# Substitutions in an antibody Fv against a protein adenylyltransferase

Target, a protein adenylyltransferase or possibly one domain of it: MTVPHNPDAKTYRNKLREMLPQLKDQYNVKYIGLFGSYIRGEQTPESDLDILVEFSKTPTLLQFIDLENHLSDNLGIKVDLVMKDSLKPNIGKHILSEVRTV

Starting Fv: VH: EVKLEESGGGLVQPGGSMKLSCAASGFFSMFKIIDWVRQSPEKGLEWVAEIIYISSKIATNYAESVKGRFTISRDDSRSVVYLQMNNLKPEDTGIYYCTGFGYQYWGQGTTLTVSS VL: DIVLTQSPASLAVSLGQRATISCRASESVYIEDKNYLNWFQQKAGQPPKFLIYAASNLASGVPARFSGSGSGTDFSLIIHPVEEDDTAVYFCQQIQQEPETFGGGTKLEIK

This is the structural model for those sequences.
């Protein structure tokens, strides 16, 4: 057995691009990008999809959870959603160096 | 409701050890970063330690005053972050809070008293 | 370490008036278009409550009568109009560099 049917970062990026109008209109998403194992080509079948997001209007925790669930459901993978505005400078430096804009 | 709850505080002698817990009552995965902050009359609010779990990687950082004595860890199966505190000193006395989601959520605090 | 100095240490403000609380940082907390400065409210016997992040952004659920301003090293928390429920100690916090530090607090009383 291998993981021959696992989508790659490009597949998820394309799916997210199709969702962009909804994300902007219904979830106030201003920016969305991929980072982590899928961008580095290190993903396994158990890997989460790491997504960096920025909002035009600050969400509540419940709204943030709703967005993460919405993305996971529509992409068919567990999403690890990270809000850009919550990053401290030292933590965010590596994420920002590798992130690929959707 | 999503809540953070600390536990494990109490009275301990100098040189002793104590383990604090910070439990999330739901959506633990949303707490990518958990910080411990303590409060005392003498020093006010003081950052103690952080644990970061992003992209399946764990990173930890500590205040200089606690490095080598305190260890922060997480157990995702139990939805808990721990603070193991060794070689405790009277100056470690205070109310210990865990906080997450960009400092938007705080527990009620657990009191540690280090005294003879 | 970045030292945060708050002033005044305490103030009393009439109901409905303006309260202004200052926080000065010993080093700039501004990096790449963001001021890494937060404000908290703490009432007796309670944990700190998050009010403002990135100097001027209101946290969810915080009334619009709270506002933050400033950049670099000089910051203000403004409460207008002041209400009875605002009696508390207010803290600033920088998260620009470790160790993250807090101001000494400003006690607000409604006279």
């Amino acid at each position: 057995m291998t993981v021959p049917h696992n989508p790659d970062a490009k597949t998820y990026r394309n799916k997210l691009r199709e969702m962009l109008p909804q994300l902007k209109d219904q979830y106030n998403v201003k920016y969305i990008g991929l980072f982590g194992s899928y961008i580095r080509g290190e993903q396994t079948p158990e890997s989460d999809l790491d997504i960096l997001v920025e909002f035009s209007k600050t969400p509540t925790l419940l709204q943030f959870i709703d967005l993460e669930n919405h993305l996971s459901d529509n992409l068919g993978i567990k999403v690890d959603l990270v809000m850009k505005d919550s990053l401290k400078p030292n933590i965010g430096k590596h994420i920002l160096s590798e992130v690929r804009t959707v | 409701e999503v809540k953070l709850e600390e536990s494990g505080g109490g009275l301990v002698q100098p040189g002793g050890s104590m383990k604090l817990s910070c439990a999330a009552s739901g959506f633990f995965s949303m707490f990518k970063i958990i910080d411990w902050v303590r409060q005392s009359p003498e020093k006010g609010l003081e950052w103690v330690a952080e644990i970061i779990y992003i992209s399946s990687k764990i990173a930890t950082n500590y205040a200089e005053s606690v490095k080598g004595r305190f260890t922060i860890s997480r157990d995702d199966s139990r939805s808990v972050v721990y603070l193991q505190m060794n070689n405790l000193k009277p100056e470690d006395t205070g109310i210990y809070y865990c906080t997450g989601f960009g400092y938007q959520y705080w527990g009620q605090g657990t009191t540690l008293t280090v005294s003879s | 370490d970045i030292v945060l100095t708050q002033s005044p240490a305490s103030l009393a403000v009439s109901l409905g008036q303006r309260a202004t609380i200052s926080c000065r940082a010993s080093e700039s907390v501004y990096i790449e278009d963001k001021n890494y400065l937060n404000w908290f409210q703490q009432k007796a016997g309670q944990p700190p409550k998050f009010l403002i992040y990135a100097a001027s952004n209101l946290a969810s659920g915080v009334p619009a009568r709270f506002s933050g301003s400033g950049s670099g090293t000089d910051f203000s928390l403004i409460i207008h109009p002041v209400e009875e429920d605002d009696t508390a100690v207010y803290f600033c916090q920088q998260i620009q560099q470790e160790p993250e530090t807090f101001g000494g607090g400003t006690k607000l009383e409604i006279k």

The site includes a helical face bearing Leu61, Phe64, Ile65 and Glu68, strands carrying Asp50, Asp80, Val82 and Met83, and a stretch from Asp85 to Ile95 that presents Lys88. Phe35 and Thr58 lie in loops.

All structures and outcomes here are computed predictions, plausible but unconfirmed by measurement. Numbering runs sequentially along each chain. Binder residues are labelled heavy-chain or light-chain, and unlabelled residues belong to the target. Each mutant is built on and compared with the working design, the best so far, which is initially the starting Fv.

## 1. Heavy-chain p.Ile33Thr

Heavy-chain Ile33, in CDR-H1, only grazes Lys88 and Ile91. The predicted verdict on this substitution is neutral. Threonine makes no lasting contact, while heavy-chain Phe31 and Tyr105 gain contacts with Leu61. The isoleucine probably contributes little, and it stays.

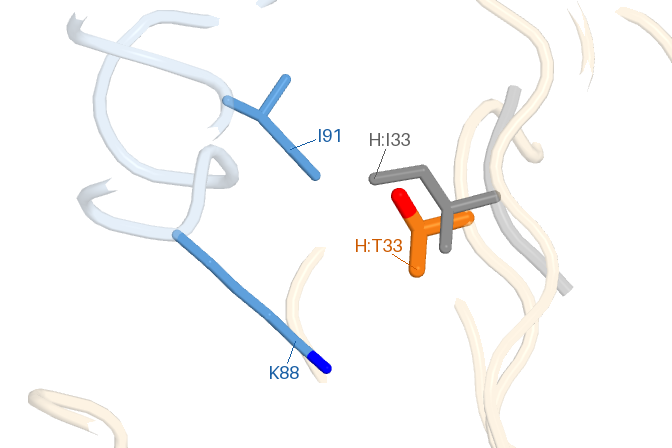
Heavy-chain p.Ile33Thr beside Lys88 and Ile91, with the old side chain gray, the new one orange and target residues blue. In every panel, a dashed line is a polar contact in that particular model; only those that persist from model to model count as bonds in the text.

## 2. Heavy-chain p.Tyr103Asn + p.Tyr105Asp

In CDR-H3, heavy-chain Tyr103 lies against Lys88 and hydrogen-bonds to it, and heavy-chain Tyr105 rests on Leu61. Following both substitutions, the modelled complex is about equally stable. Asparagine loses touch with the target and aspartate just brushes Leu61. Neither ring seems essential, though the working design keeps both.

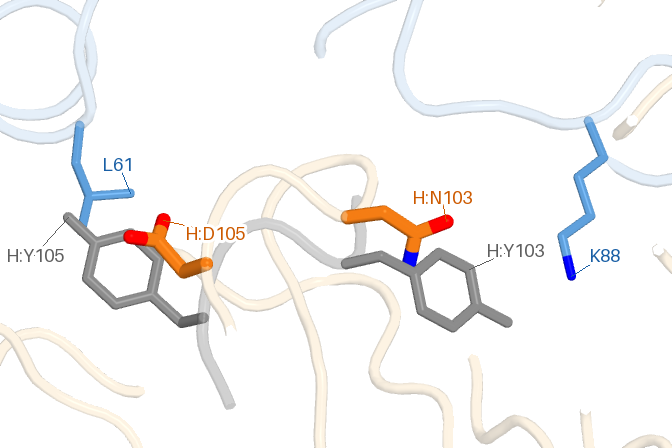
Heavy-chain p.Tyr103Asn + p.Tyr105Asp with Leu61 and Lys88.

## 3. Heavy-chain p.Phe27Pro + p.Asp35His + p.Ser55Thr

In CDR-H1, heavy-chain Phe27 contacts Ile65 and heavy-chain Asp35 forms a salt bridge with Lys88. Heavy-chain Ser55, in CDR-H2, hydrogen-bonds to Asp50. Carrying these substitutions, the binder is predicted to interact more weakly than the working design. Proline still meets Ile65, but histidine makes no stable contact and threonine trades the Asp50 bond for packing on Phe35. Either lost polar interaction could be responsible, even though light-chain Glu98 now pairs with Lys88.

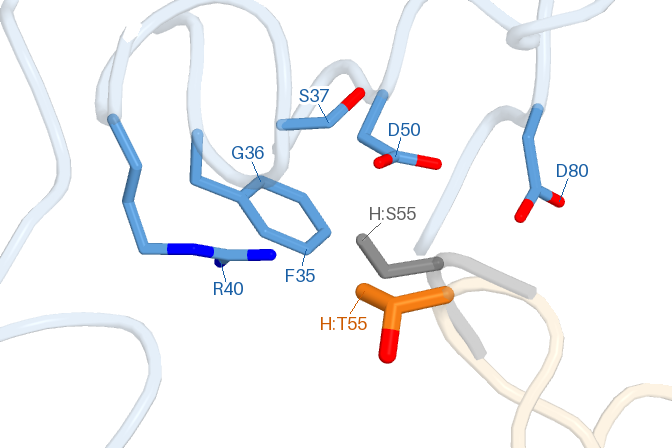
Heavy-chain p.Ser55Thr among Phe35, Arg40, Asp50 and Asp80.

## 4. Heavy-chain p.Ile54Tyr + p.Ser55Leu

In CDR-H2, heavy-chain Ile54 nestles against Phe35 and Ile95, next to the bond from heavy-chain Ser55 to Asp50. The computed verdict on this pair is a loss. Tyrosine spreads over Val82, Leu87, Ile91 and Ile95, while leucine hardly reaches Phe35. The wider hydrophobic contact may not repay the missing hydrogen bond, but the effects cannot be separated.

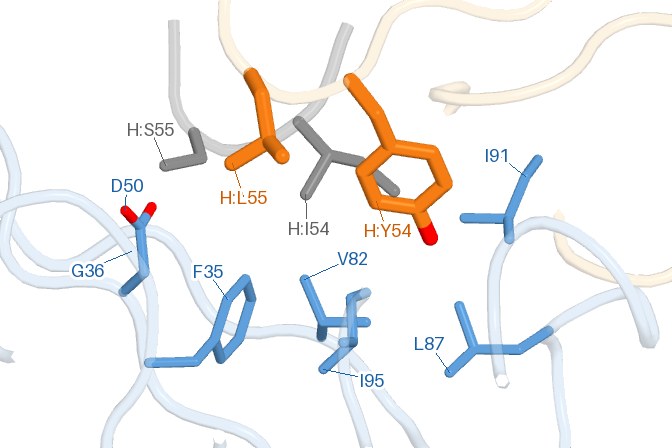
Heavy-chain p.Ile54Tyr + p.Ser55Leu with Phe35, Asp50, Val82, Leu87, Ile91 and Ile95.

## 5. Heavy-chain p.Phe101Leu + light-chain p.Ile31Val

Heavy-chain Phe101, in CDR-H3, covers Leu61, Phe64 and Met83, and light-chain Ile31, in CDR-L1, leans on Pro89. Following these substitutions, the complex is predicted to be less stable. Leucine retains only Leu61, and valine falls short of Pro89. Both side chains shrink, so less hydrophobic surface is probably buried.

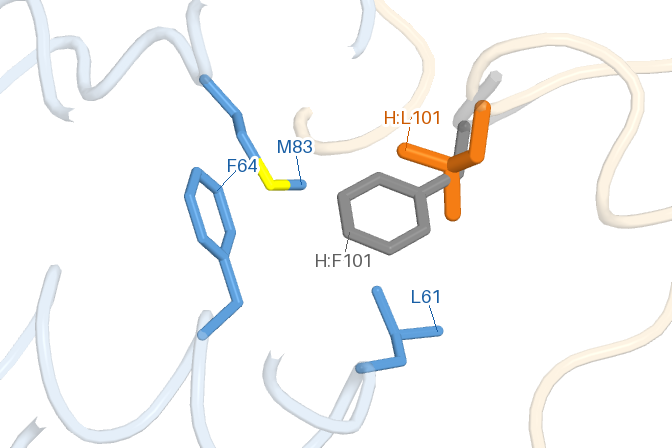
Heavy-chain p.Phe101Leu facing Leu61, Phe64 and Met83.

## 6. Heavy-chain p.Ser55Trp + p.Lys57Trp

Heavy-chain Ser55 bonds to Asp50, while heavy-chain Lys57, also in CDR-H2, sits near the like charge of Arg40. With both tryptophans, the binder forms a weaker modelled interaction than the working design. The first presses on Asp50 without the hydrogen bond, and the second reaches Ile91 and His94. Crowding a carboxylate with a large ring may cost more than removing the repulsion saves.

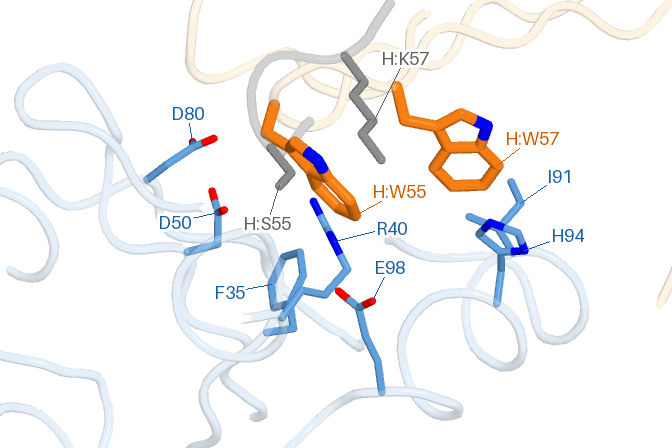
Heavy-chain p.Ser55Trp + p.Lys57Trp near Arg40, Asp50, Ile91 and His94.

## 7. Heavy-chain p.Phe28Leu

Heavy-chain Phe28, in CDR-H1, has no persistent target contact. The predicted verdict here is a gain, and the mutant becomes the working design. Leucine makes no contact either, but around Leu61, heavy-chain Phe31 takes over from heavy-chain Met30, and heavy-chain Tyr105 bonds to the backbone. The loop may settle differently. Mutant 1 gains the same contacts without benefit, however, so they do not explain the result by themselves.

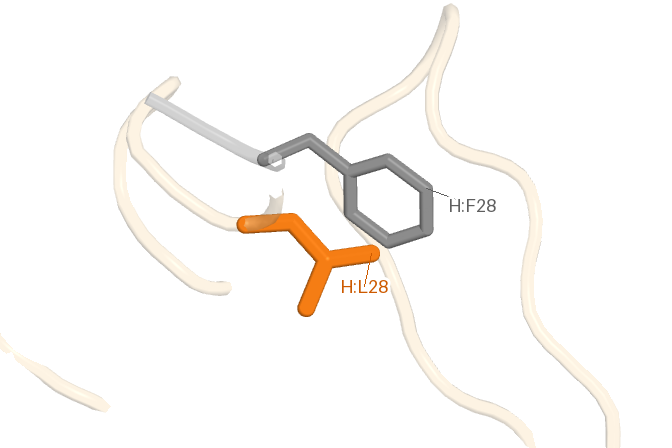
Heavy-chain p.Phe28Leu, with no target residue near enough to draw.

## 8. Heavy-chain p.Phe31Ile + light-chain p.Lys34Asp

Heavy-chain Phe31 now rests on Leu61, and light-chain Lys34, in CDR-L1, forms a salt bridge with Asp85. After these substitutions, the computed complex is about as stable as before. Isoleucine keeps the Leu61 contact, while aspartate has no steady partner. The salt bridge appears dispensable, perhaps because water competes for it. Neither substitution is kept.

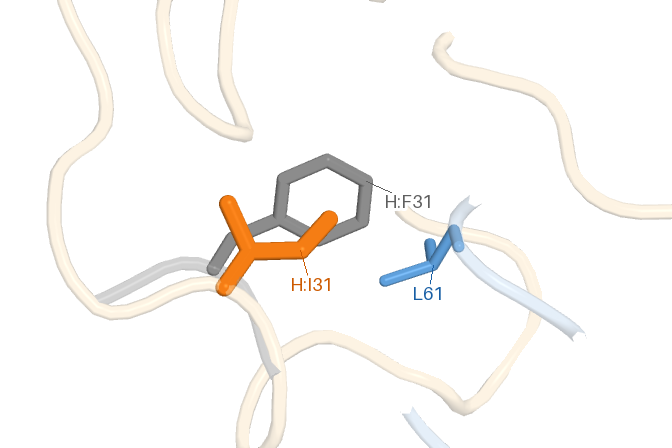
Heavy-chain p.Phe31Ile against Leu61.

## 9. Heavy-chain p.Phe101Pro + p.Tyr103Arg + light-chain p.Glu100Gln

Heavy-chain Phe101 contacts Thr60, Leu61, Phe64 and Met83. Heavy-chain Tyr103 lies along Lys88, as does light-chain Glu100 of CDR-L3, which adds a salt bridge. Carrying all three substitutions, the binder is expected to interact far more weakly than the working design. No reliable bound arrangement emerges, so new contacts are unknown. Losing the phenyl ring and making the surroundings of Lys88 more positive are both plausible causes.

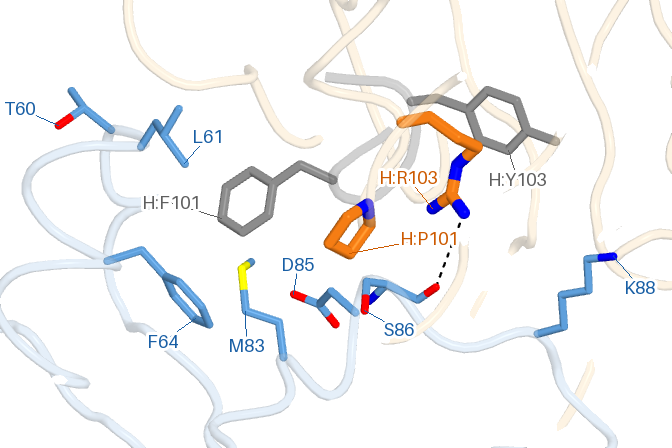
Heavy-chain p.Phe101Pro + p.Tyr103Arg with Leu61, Phe64, Met83 and Lys88.

## 10. Heavy-chain p.Ile54Glu

In the working design, heavy-chain Ile54 sits against Phe35 and Val82. The modelled verdict on this single substitution is a large loss. Glutamate only skims Phe35, Val82 and Ile95. Heavy-chain Ser55 also loses its bonds to Asp50 and Asp80, and heavy-chain Lys32 its salt bridge to Glu68. A charge is probably costly to bury in this hydrophobic patch, especially near two target aspartates.

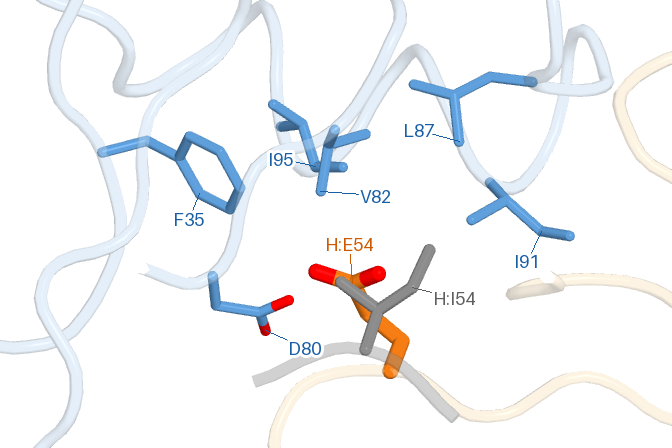
Heavy-chain p.Ile54Glu among Phe35, Asp80, Val82 and Ile95.

## 11. Heavy-chain p.Phe27Tyr

Heavy-chain Phe27 lies on Ile65. Following this substitution, the complex has about the same predicted stability. Tyrosine preserves the contact, and its hydroxyl seems neither to help nor to obstruct. Phenylalanine stays.

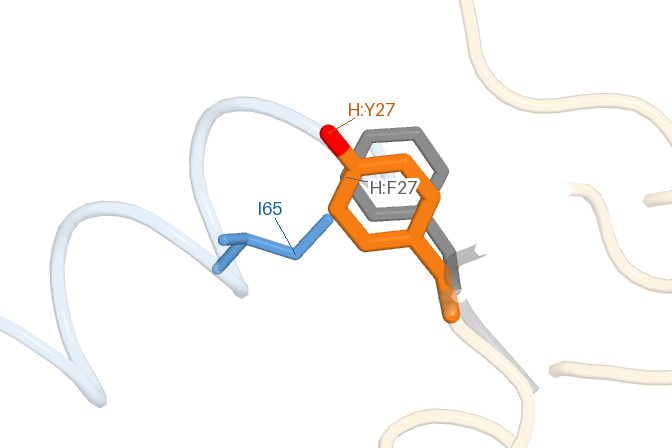
Heavy-chain p.Phe27Tyr beside Ile65.

## 12. Heavy-chain p.Ser55His

Heavy-chain Ser55 hydrogen-bonds to Asp50 and, through its backbone, to Asp80. With histidine here, the binder's predicted interaction is weaker than that of the working design. The ring settles on Phe35 and Gly36, both bonds vanish, and heavy-chain Lys32 separates from Glu68. This isolated substitution suggests that serine's small size and hydroxyl suit the spot, consistent with the threonine, leucine and tryptophan mutants.

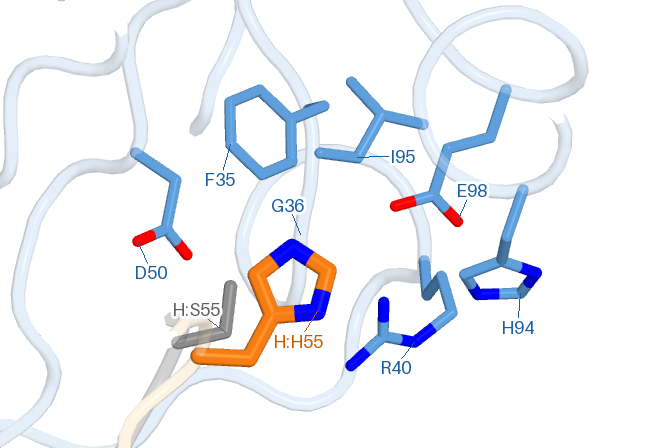
Heavy-chain p.Ser55His near Phe35, Gly36 and Asp50.

## 13. Heavy-chain p.Met30His + p.Ile33Tyr

In CDR-H1, heavy-chain Met30 touches Phe64, Ile65 and Glu68, while heavy-chain Ile33 merely brushes Ser86, Lys88 and Ile91. The computed verdict is a gain, and both substitutions enter the working design. Histidine keeps Ile65 and hydrogen-bonds to Glu68. Tyrosine fits against Leu87 and Lys88 and bonds to the Lys88 backbone. Each combines packing with a hydrogen bond, so either or both could account for the improvement.

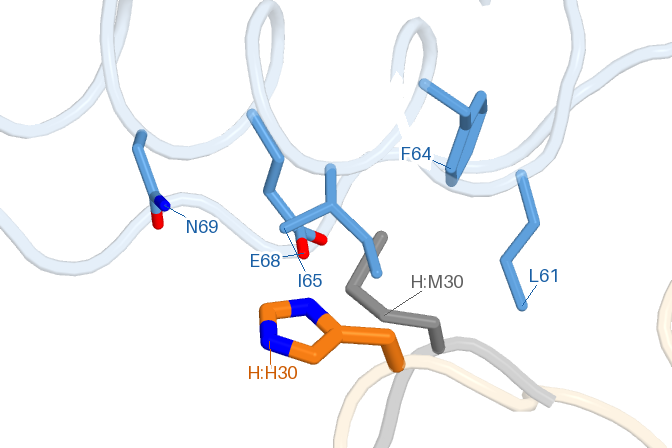
Heavy-chain p.Met30His with Phe64, Ile65 and Glu68.

## 14. Heavy-chain p.Ser55Tyr + p.Tyr103Gly

Heavy-chain Ser55 bonds to Asp50 and Asp80, and heavy-chain Tyr103 both flanks and hydrogen-bonds to Lys88. Following this pair, the modelled complex is less stable. The new tyrosine leaves the aspartates for Phe35, Gly36, Ile95 and a bond to Glu98, and glycine makes no lasting contact. Mutants 2 and 12 make loss of the serine the likelier cause, although glycine could also loosen CDR-H3.

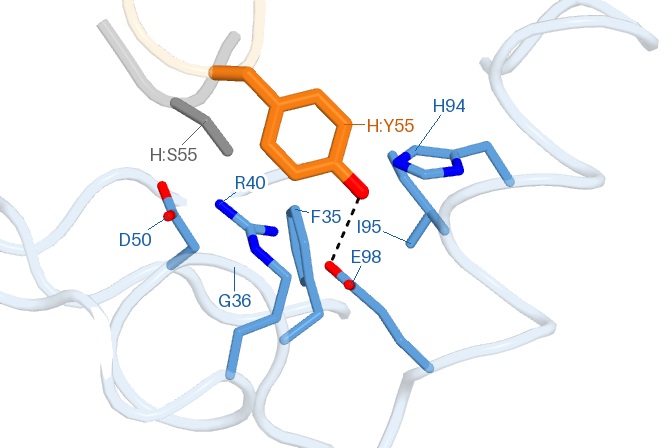
Heavy-chain p.Ser55Tyr among Phe35, Gly36, Asp50, Ile95 and Glu98.

## 15. Heavy-chain p.Asp35Lys + p.Ser55Tyr + light-chain p.Glu100Tyr

Heavy-chain Asp35 and light-chain Glu100 both form salt bridges with Lys88, while heavy-chain Ser55 holds Asp50 and Asp80. Carrying these substitutions, the binder forms a far weaker predicted interaction than the working design. The new lysine finds no partner, light-chain Tyr100 meets Lys88 with packing and a hydrogen bond, and heavy-chain Tyr55 again turns to Phe35, Ile95 and Glu98. Stripping negative charge from around Lys88 probably compounds the loss of the serine.

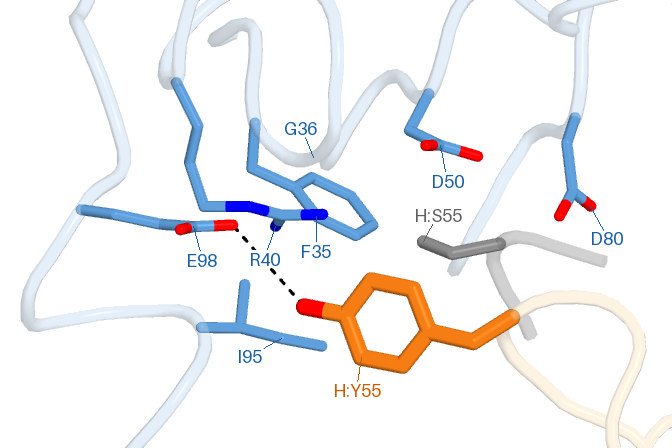
Heavy-chain p.Ser55Tyr with Phe35, Asp50, Asp80, Ile95 and Glu98.

## 16. Heavy-chain p.Tyr33Arg + p.Glu50Thr + p.Phe101Ser

Heavy-chain Tyr33 engages Leu87 and Lys88, heavy-chain Glu50 of CDR-H2 pairs with Lys88, and heavy-chain Phe101 covers Thr60, Leu61, Phe64 and Met83. The predicted verdict on this combination is a large loss. Arginine bonds to the Ser86 backbone but brings positive charge against Lys88. Threonine replaces the salt bridge with a hydrogen bond and packing, and serine scarcely reaches Met83 and Ser86. Poorer charge matching and an uncovered hydrophobic patch could both contribute.

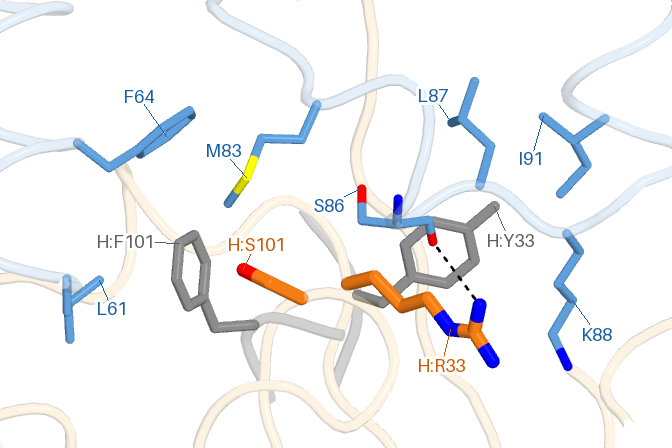
Heavy-chain p.Tyr33Arg + p.Phe101Ser with Leu61, Phe64, Met83, Ser86 and Lys88.

## 17. Heavy-chain p.Ile52Val + light-chain p.Ile95Val + p.Glu100Asp

Heavy-chain Ile52, in CDR-H2, contacts Ile91. In CDR-L3, light-chain Ile95 grazes Pro89 and light-chain Glu100 pairs with Lys88. After these substitutions, the complex is computed to be about equally stable. Heavy-chain Val52 still reaches Ile91, light-chain Val95 remains marginal, and aspartate keeps the salt bridge. Shortening is probably tolerated because each side chain retains its chemistry. The working design is unchanged.

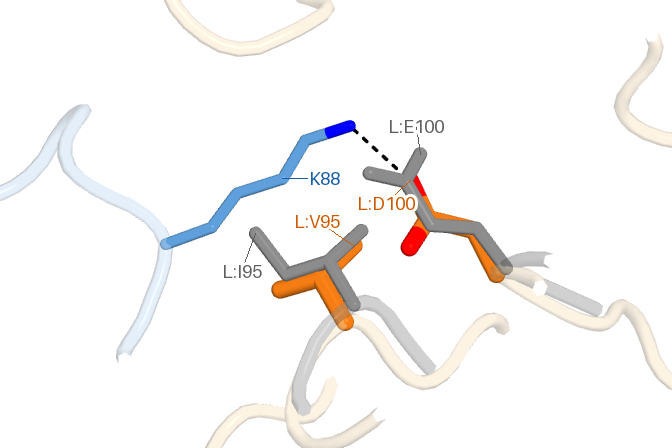
Light-chain p.Ile95Val + p.Glu100Asp near Lys88.

## 18. Heavy-chain p.Ile52Val + light-chain p.Ile31Leu + p.Ala59Gly

Heavy-chain Ile52 touches Ile91 and light-chain Ile31 touches Pro89, while light-chain Ala59, in CDR-L2, has no steady partner. With these substitutions, the binder's predicted interaction is stronger than that of the working design, and all three are kept. Valine and leucine preserve the old contacts. Glycine makes none, but the backbone of neighbouring light-chain Leu58 gains a hydrogen bond to Thr58. Added flexibility may permit that bond, though no substitution is tested alone.

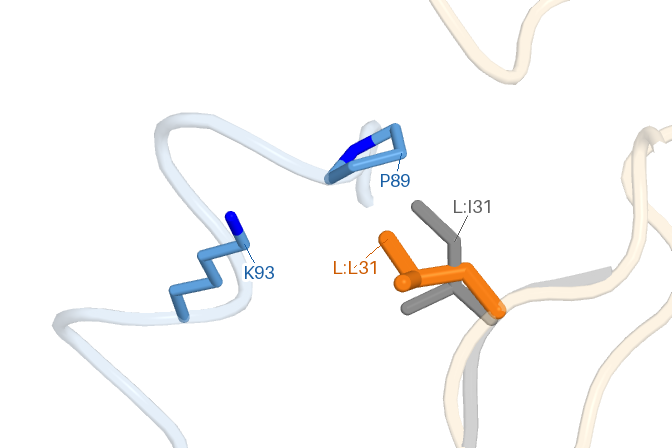
Light-chain p.Ile31Leu beside Pro89 and Lys93.

## The resulting design

Mutant 18 is the best overall, with a confidently modelled interface and predicted binding far better than that of the starting Fv. It carries heavy-chain p.Phe28Leu + p.Met30His + p.Ile33Tyr + p.Ile52Val and light-chain p.Ile31Leu + p.Ala59Gly.

Final Fv: VH: EVKLEESGGGLVQPGGSMKLSCAASGFLSHFKYIDWVRQSPEKGLEWVAEIVYISSKIATNYAESVKGRFTISRDDSRSVVYLQMNNLKPEDTGIYYCTGFGYQYWGQGTTLTVSS VL: DIVLTQSPASLAVSLGQRATISCRASESVYLEDKNYLNWFQQKAGQPPKFLIYAASNLGSGVPARFSGSGSGTDFSLIIHPVEEDDTAVYFCQQIQQEPETFGGGTKLEIK

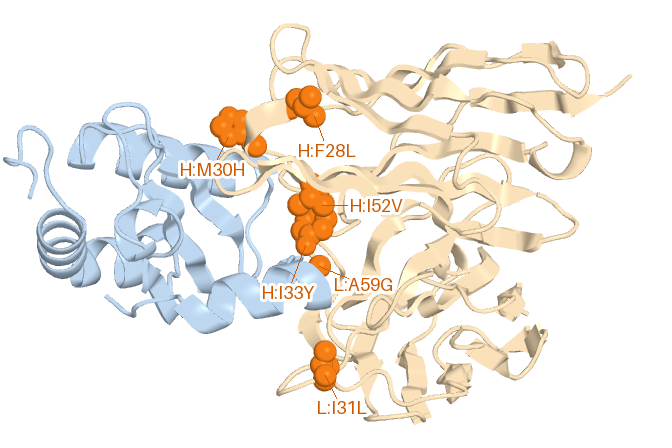
The whole final complex, with the target pale blue, the binder pale orange and side chains that differ from the start as orange spheres.

## What the target wants from a binder

The predictions favor an acidic surround for Lys88, supplied by heavy-chain Asp35 and Glu50 and by glutamate or aspartate at light-chain position 100. They also favor a large aromatic at heavy-chain position 101, over Leu61, Phe64 and Met83. Both preferences are inferred from combined substitutions. Single substitutions support a hydrophobic isoleucine at heavy-chain position 54, against Phe35 and Val82, and a small serine at heavy-chain position 55, bonded to Asp50 and Asp80.

Heavy-chain His30 and Tyr33 are favored as a pair, adding hydrogen bonds to Glu68 and the Lys88 backbone. Pro89 appears to suit leucine or isoleucine at light-chain position 31. Heavy-chain Leu28 and possibly light-chain Gly59 seem to help without touching the target, while heavy-chain Tyr103 and Tyr105 and light-chain Lys34 look more replaceable.

The predictions argue against adding positive charge or removing acids around Lys88, shrinking heavy-chain Phe101, putting an acid at heavy-chain position 54, or enlarging heavy-chain Ser55, even when the larger side chain makes new contacts.